Engineer: The surface this nanobody covers is a short strand, its neighbouring loops and an adjoining helix. The target is a ClpX-type ZB domain-containing protein from an unclassified Mesorhizobium.

Target sequence: MSQHDPSTCHVCRRHAIGVGLEPTRKGEPARYLCAQCLDILEHIAATKRFDTYELKALDGAVDAVGDYISSIDGKTELADYDEVEQRMLCKAAVQGFGDRLRHIIKTDVPF

Starting nanobody: QVQLQESGGGLVAAGGSLRLSCAASGNTSGIYLMGWYRQAPGKERELVASIFSNGRTNYADSVKGRFTISRDNAKNTVYLAMASLKPEDTAVYYCAAYSLRPDEYGGGFYVEKLYWGQGTQVTVSS

Here is the predicted structure of the unmutated complex.
């Protein structure tokens, strides 16, 4: 189900634009990309293992979460977060991770 | 099979302008995305700008506001208007064309093949 979501970028999870990498297997959908990830298509296509880069990309999630917490006056007690704050914290983590992963792939993967 | 012919490169003083052209020929019916990459000596090739057949564009951060990509669908030609050129823009500029195939299962397209031109030198003197 999740890997058949043509609206979500395979790398950074932002909105995809309807163009992707060739399907891994016949009968499977393409691996769709956002505009920024499509710009580095050959780097992505040359990436043999994502897991090493995903570990490094956690720093992007950490940074984005820290930025969000600062924007709400340093509030760190999770029990005090309302629904909007909870969703914004999670959004920061997801977007920060994805943006960093794209950056790492662009800089560290030759093609 | 698609052939790409670049033109318009050359030597220009810093602050100057150039216009690159890339004409596509051959079986161009699936070429819905075209763009420009560049490679400076000792550096990796990087995307500069890209344009879809419907006119949607993307730019590298380093060229936003200075470079404009455009497309003449009737001539199967893309252009890169480069203004406010800097010495760091010095590179071989390559035209790229993306052959897209419909994705039967996802409703979009996937890149089947990426075609490259021979490159054109742009040199910006200080």
């Amino acid at each position: 189900m999740s890997q058949h979501d043509p609206s979500t970028c395979h790398v950074c999870r932002r909105h995809a634009i309807g163009v992707g990498l060739e399907p891994t297997r016949k009968g499977e959908p393409a691996r769709y990309l956002c505009a920024q990830c499509l710009d580095i298509l050959e780097h992505i296509a040359a990436t043999k293992r994502f897991d090493t880069y995903e570990l490094k990309a956690l720093d992007g999630a950490v940074d984005a979460v820290g930025d969000y917490i600062s924007s709400i006056d340093g509030k760190t007690e999770l029990a005090d977060y309302d629904e909007v704050e909870q969703r914004m914290l999670c959004k920061a983590a997801v977007q920060g991770f994805g943006d960093r992963l794209r950056h790492i792939i662009k800089t560290d993967v030759p093609f | 099979q698609v052939q790409l012919q670049e033109s318009g490169g050359g030597l220009v003083a810093a602050g100057g302008s150039l216009r690159l052209s890339c004409a596509a020929s051959g079986n161009t019916s699936g070429i819905y995305l075209m763009g420009w990459y560049r490679q400076a000596p000792g550096k990796e090739r990087e995307l500069v700008a890209s344009i879809f057949s419907n006119g949607r564009t993307n730019y590298a951060d380093s060229v936003k506001g200075r470079f404009t990509i455009s497309r003449d669908n009737a001539k199967n030609t893309v252009y890169l208007a480069m203004a406010s050129l800097k010495p760091e823009d010095t590179a071989v500029y390559y035209c790229a064309a993306y052959s897209l195939r419909p994705d039967e299962y996802g409703g979009g397209f996937y890149v089947e093949k990426l075609y490259w031109g021979q490159g054109t030198q742009v040199t910006v003197s200080s």

How should I read the results?

Analyst: The structures, and every verdict on whether a mutation helps binding, are computed rather than measured. Residues are numbered sequentially along each chain, without an antibody scheme.

Engineer: The first round is G106H, in the binder's CDR3. The glycine only grazes the target's P6, P29 and Y32. What happens?

Analyst: Predicted binding is essentially unchanged, so the starting design stays. The histidine rests against target Y32, and binder Y110 picks up target A30, without any evident benefit.

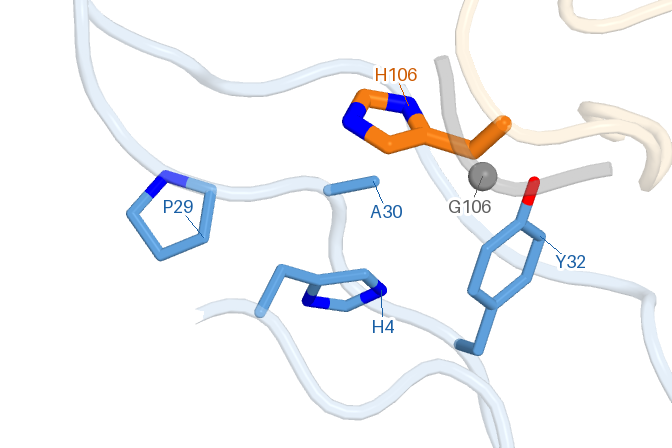
G106H near target H4, P29, A30 and Y32, with the old side chain gray, the new one orange and target residues blue, as in all the close-ups. These views use one predicted model apiece and draw its polar contacts as dashes; a bond that most other predictions lack is treated as absent in the text.

Engineer: What about G106A, at that same lightly touching glycine?

Analyst: It ties with the start and is not kept. Alanine also meets target Y32, so the position seems to accept a small or a large side chain without rewarding either.

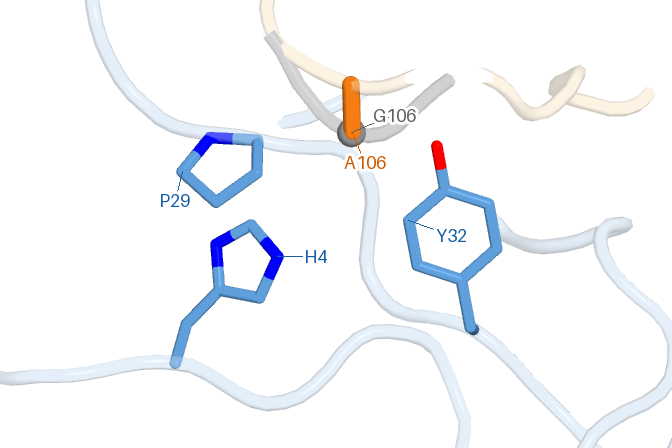
G106A with target H4, P29 and Y32.

Engineer: L114W replaces a CDR3 leucine that lies against E42 on the target's helix. How does it fare?

Analyst: It brings a large predicted loss and is dropped. The variant has no reliable placement on the target, so its contacts can't be read. The indole may be too bulky for the space beside the helix.

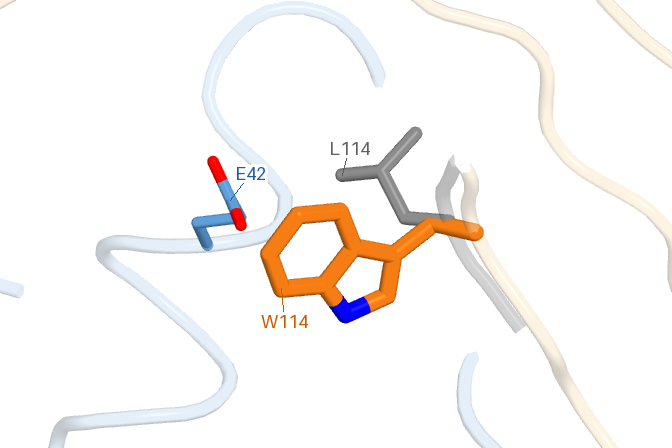
L114W overlaid on the earlier pose, with target E42.

Engineer: Y110G changes the CDR3 tyrosine that leans on the target's loop residues E22 and P23. What follows?

Analyst: It underperforms badly in silico, with no dependable binding mode. Glycine removes the ring that covers this loop and makes the backbone more flexible, and either could be costly.

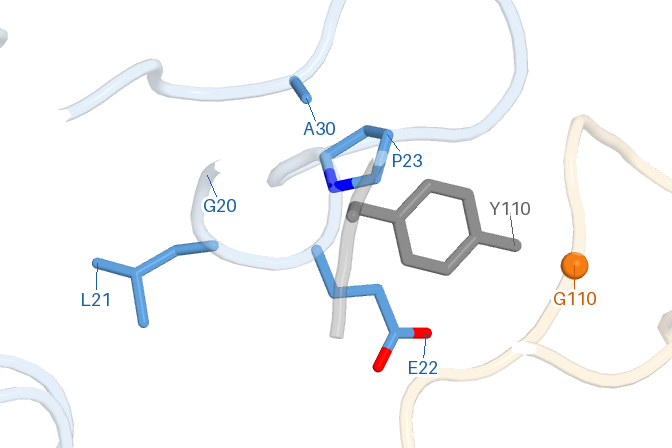
Y110G overlaid on the earlier pose, with target G20, L21, E22, P23 and A30.

Engineer: And L100Y? That CDR3 leucine contacts V19 on the target's strand.

Analyst: Predicted binding is weaker, and the arrangement of the complex becomes uncertain, so leucine stays. A compact aliphatic group plausibly fits against the valine better than a long, rigid ring with a polar tip.

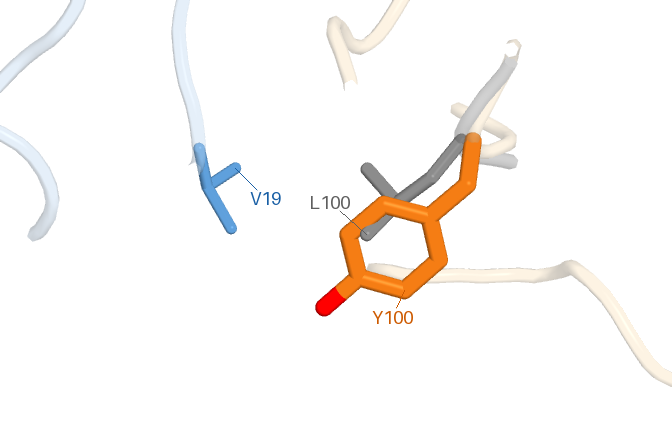
L100Y with target V19.

Engineer: F109D sits where the CDR3 backbone hydrogen-bonds to the backbone of target G18 and G20. What is the result?

Analyst: It is expected to reduce affinity sharply, and no trustworthy complex emerges. Aspartate has the same backbone groups, which suggests that the side chain matters too. A charge may be unwelcome beside the paired backbones, or the ring itself may be needed.

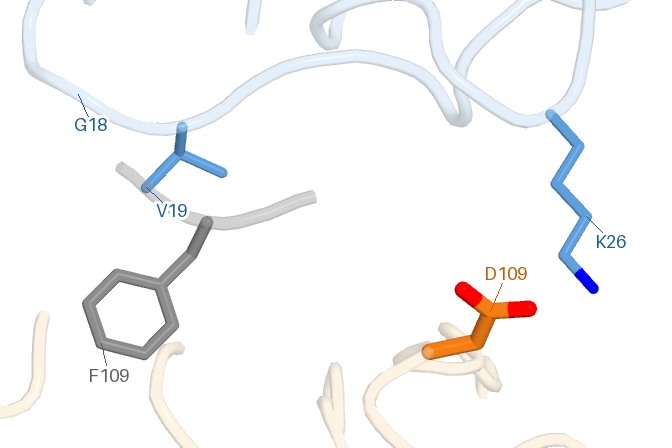
F109D overlaid on the earlier pose, with target G18, V19 and K26.

Engineer: Y110W returns to the tyrosine against target E22 and P23. How does it compare?

Analyst: It outperforms the start in silico and becomes the best design so far. Tryptophan keeps those neighbours and extends to target G20, L21, A30 and Y32. Binder Y105 now reaches target H4, and binder L114 meets target L41.

There are possible costs: binder G108 loses its backbone hydrogen bond to target Y32, and binder E104 approaches the like-charged target E22. The broader ring probably outweighs these by covering both strand and loops, which fits the loss with glycine.

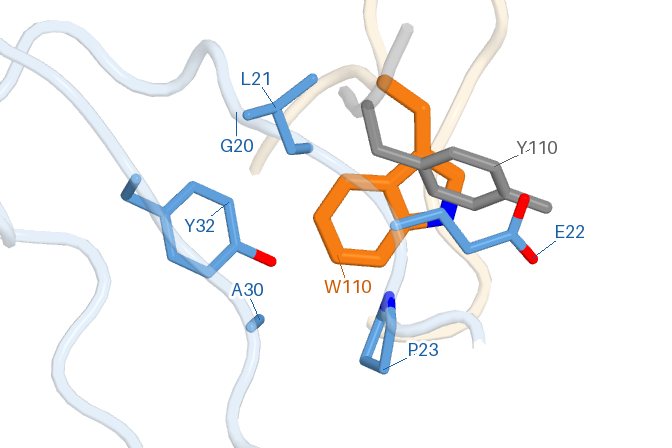
Y110W with target G20, L21, E22, P23, A30 and Y32.

Engineer: With W110 in place, the mutation is Y98L. This CDR3 tyrosine starts out against target L41 and now lies on L38. What changes?

Analyst: Predicted binding is far weaker, with no well-defined placement, so tyrosine stays. Hydrophobic character alone seems insufficient against this helix. The ring's shape, its reach or its hydroxyl may be required.

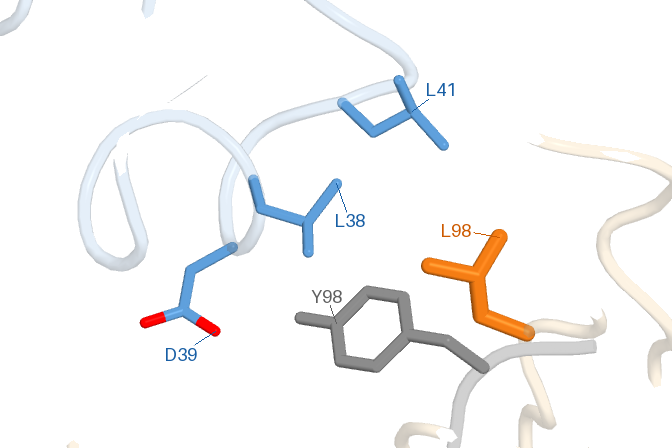
Y98L with target L38, D39 and L41.

Engineer: What does G106T do, given that the glycine has no consistent target contact in this design?

Analyst: It makes no real predicted difference and is set aside. Threonine just brushes target Y32. Binder D103 loses its hydrogen bond to that tyrosine, binder Y105 leaves target H4, and binder E104 moves away from target E22. These shifts may cancel or simply matter little.

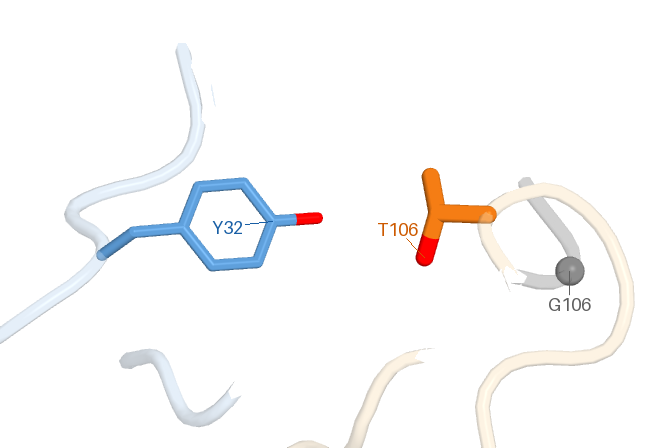
G106T with target Y32.

Engineer: L114S alters the binder leucine that now touches target L41. How does that come out?

Analyst: It is a predicted gain, so the best design so far becomes Y110W/L114S. Serine gives up the contact with L41 and hydrogen-bonds to target E42. A small hydroxyl group probably suits that carboxylate better than a hydrophobic side chain, consistent with the tryptophan result here.

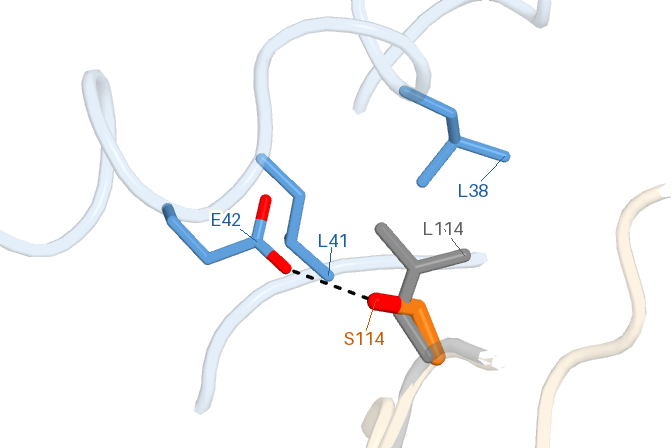
L114S with target L38, L41 and E42.

Engineer: On that background, what about F109A, at the residue whose backbone pairs with target G18 and G20?

Analyst: The predicted loss is large, and the variant has no convincing docked arrangement. Alanine is uncharged, so charge alone is unlikely to explain the aspartate result. Both mutations remove the ring.

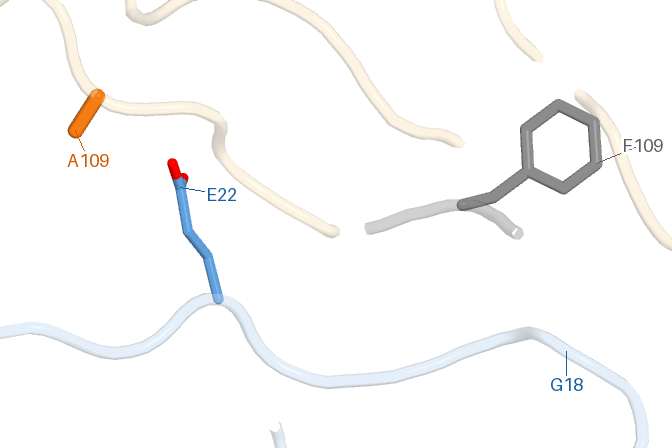
F109A overlaid on the earlier pose, with target G18 and E22.

Engineer: R56Y is in CDR2, where the arginine hydrogen-bonds to the backbone of target I17. What is the verdict?

Analyst: Expected affinity stays about level, and arginine is retained. Tyrosine makes no lasting contact with the target, while binder E44 settles against target H103. The arginine's hydrogen bond appears dispensable, perhaps because water can readily replace it.

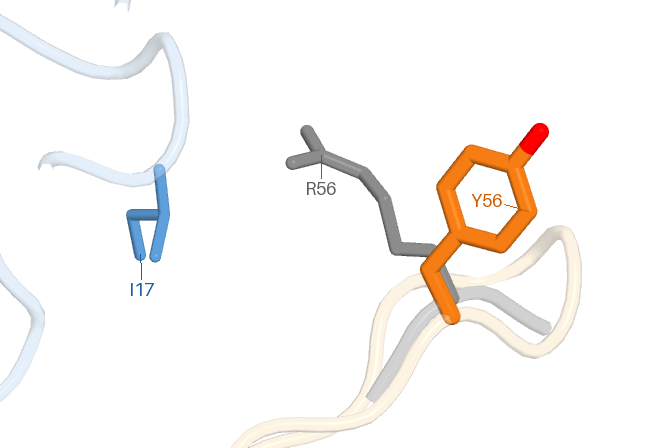
R56Y with target I17.

Engineer: L33Y is in CDR1, and the leucine makes only glancing contact with target I17, V19 and L38. What do the predictions say?

Analyst: It underperforms by a wide margin in silico and is discarded. Tyrosine finds no stable target contact, and binder framework residue L47 loses its contact with target Q36. The larger ring may disturb how the binder seats itself, though these contacts hardly explain so large an effect.

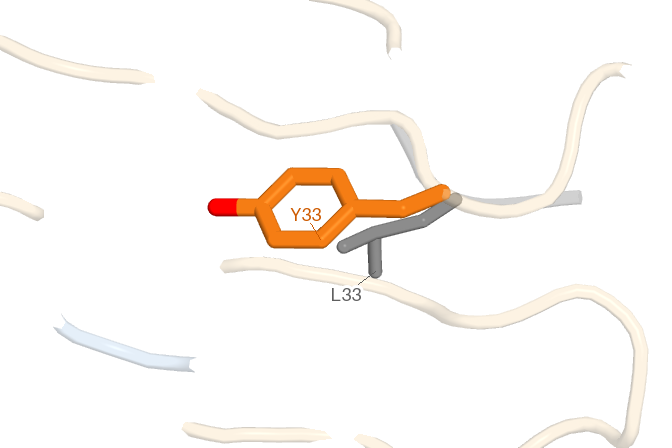
L33Y, with the earlier binder overlaid on the new pose and no target residue near enough to draw.

Engineer: Y98Q revisits the binder tyrosine lying against target L38. What happens with glutamine?

Analyst: It is expected to reduce affinity greatly, so it is not kept. Glutamine hydrogen-bonds to target E42, but the binder shifts position. Its Y37 loses a hydrogen bond to the backbone of target A35 and a contact with D39, and its E44 loses a hydrogen bond to target H103.

Binder Y37, E44 and R45 now engage the target's C-terminal P110 and F111. Since leucine also fares poorly at 98, the tyrosine probably helps seat the nanobody on the helix.

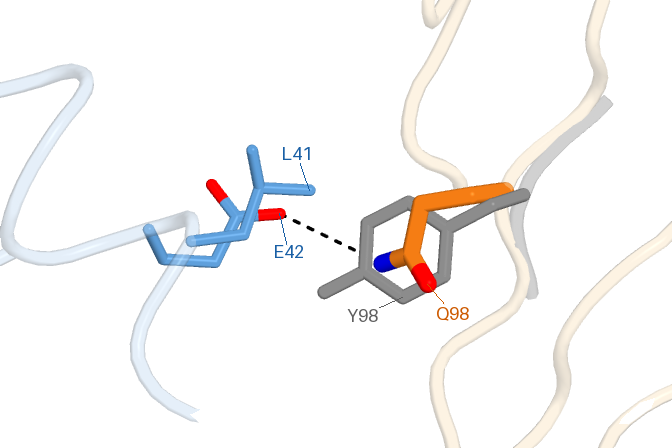
Y98Q, with the earlier binder overlaid on the new pose, and target L41 and E42.

Engineer: How about F109S, again at the backbone pairing with target G18 and G20?

Analyst: Predicted binding is much weaker, and the binder's placement is unresolved. A small polar group seems no better a substitute for phenylalanine than alanine or aspartate.

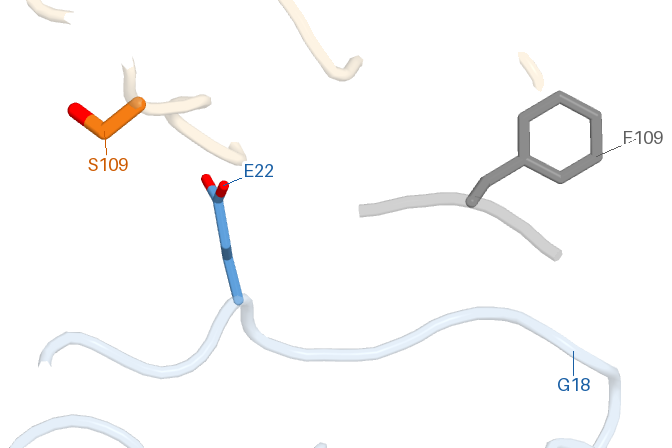
F109S overlaid on the earlier pose, with target G18 and E22.

Engineer: G108A changes the neighbouring CDR3 glycine, which only skims target G18. What is its effect?

Analyst: It is expected to enhance affinity and joins the best design so far. Alanine nestles against target G18 and Y32. Binder Y98 gains a hydrogen bond to the backbone of target L38, binder V111 meets target V19, and binder E44 rests on target H103.

Binder D103 loses its hydrogen bond to target Y32, and binder Y105 leaves target H4. The methyl group likely fills a small gap, and may also stiffen the loop beside the backbone pairing.

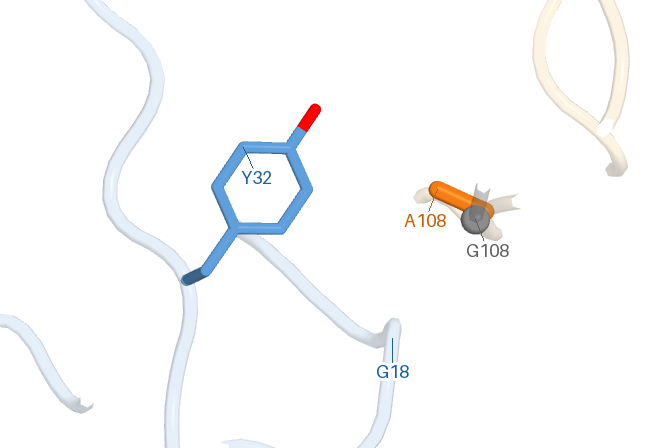
G108A with target G18 and Y32.

Engineer: With A108 included, the mutation is F109Y, at the phenylalanine backbone-bonded to target G18 and G20. How does it do?

Analyst: It gives a large predicted loss, so phenylalanine stays. The backbone hydrogen bonds survive, and the contacts don't explain the drop. Given all the substitutions here, one inference is that the plain ring fits a snug, nonpolar space that supports CDR3 and cannot accommodate a hydroxyl.

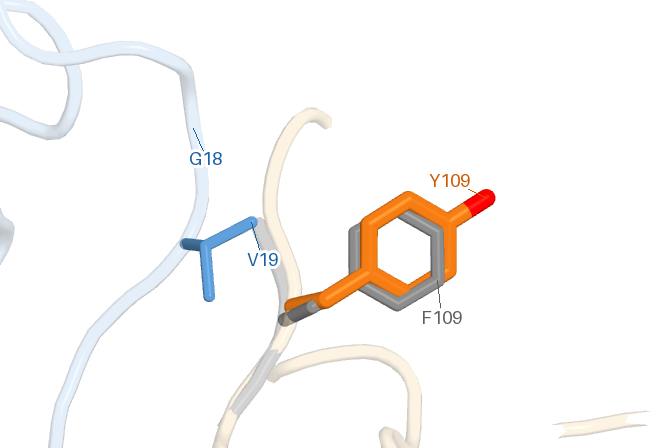
F109Y with target G18 and V19.

Engineer: Which design is best overall?

Analyst: It is G108A/Y110W/L114S. Its predicted binding is far stronger than the start's, and its interface is modelled with confidence.

Final nanobody: QVQLQESGGGLVAAGGSLRLSCAASGNTSGIYLMGWYRQAPGKERELVASIFSNGRTNYADSVKGRFTISRDNAKNTVYLAMASLKPEDTAVYYCAAYSLRPDEYGGAFWVEKSYWGQGTQVTVSS

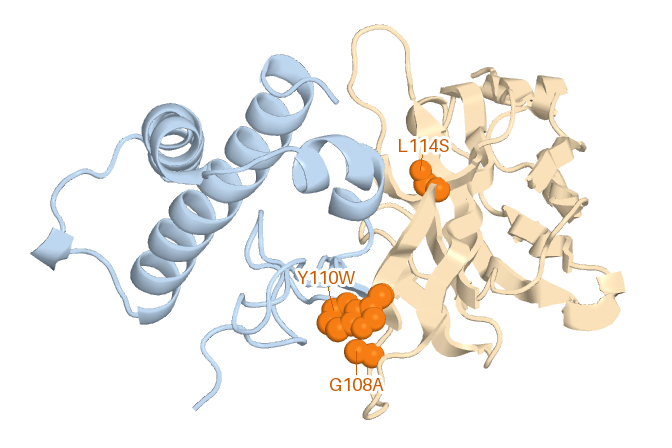
The whole final complex, with the target pale blue, the binder pale orange and the side chains that differ from the start as orange spheres.

Engineer: So what does this target want from a binder?

Analyst: The predictions favor a CDR3 that runs along the target's strand, with binder F109 and V111 pairing backbone to backbone with target G18 and G20. They favor phenylalanine at 109, alanine at 108 against target G18 and Y32, and broad tryptophan at 110 across the strand and loops. Leucine at 100 suits target V19. Along the helix, they favor tyrosine at 98 against target L38 and a small hydrogen-bonding serine at 114 for target E42.

In the final model, binder Y37, R45, L47 and W116 also cover the target's A35, Q36 and D39 patch. Binder R45 forms a salt bridge with target D39, and binder R101 with target E22, though no round tests these residues.

Binder positions 56 and 106 appear tolerant but offer no predicted gain with the residues tried. The predictions argue against added bulk at 33, 100 and 114, against removing the ring at 98 or 110, and against replacing F109, even with tyrosine.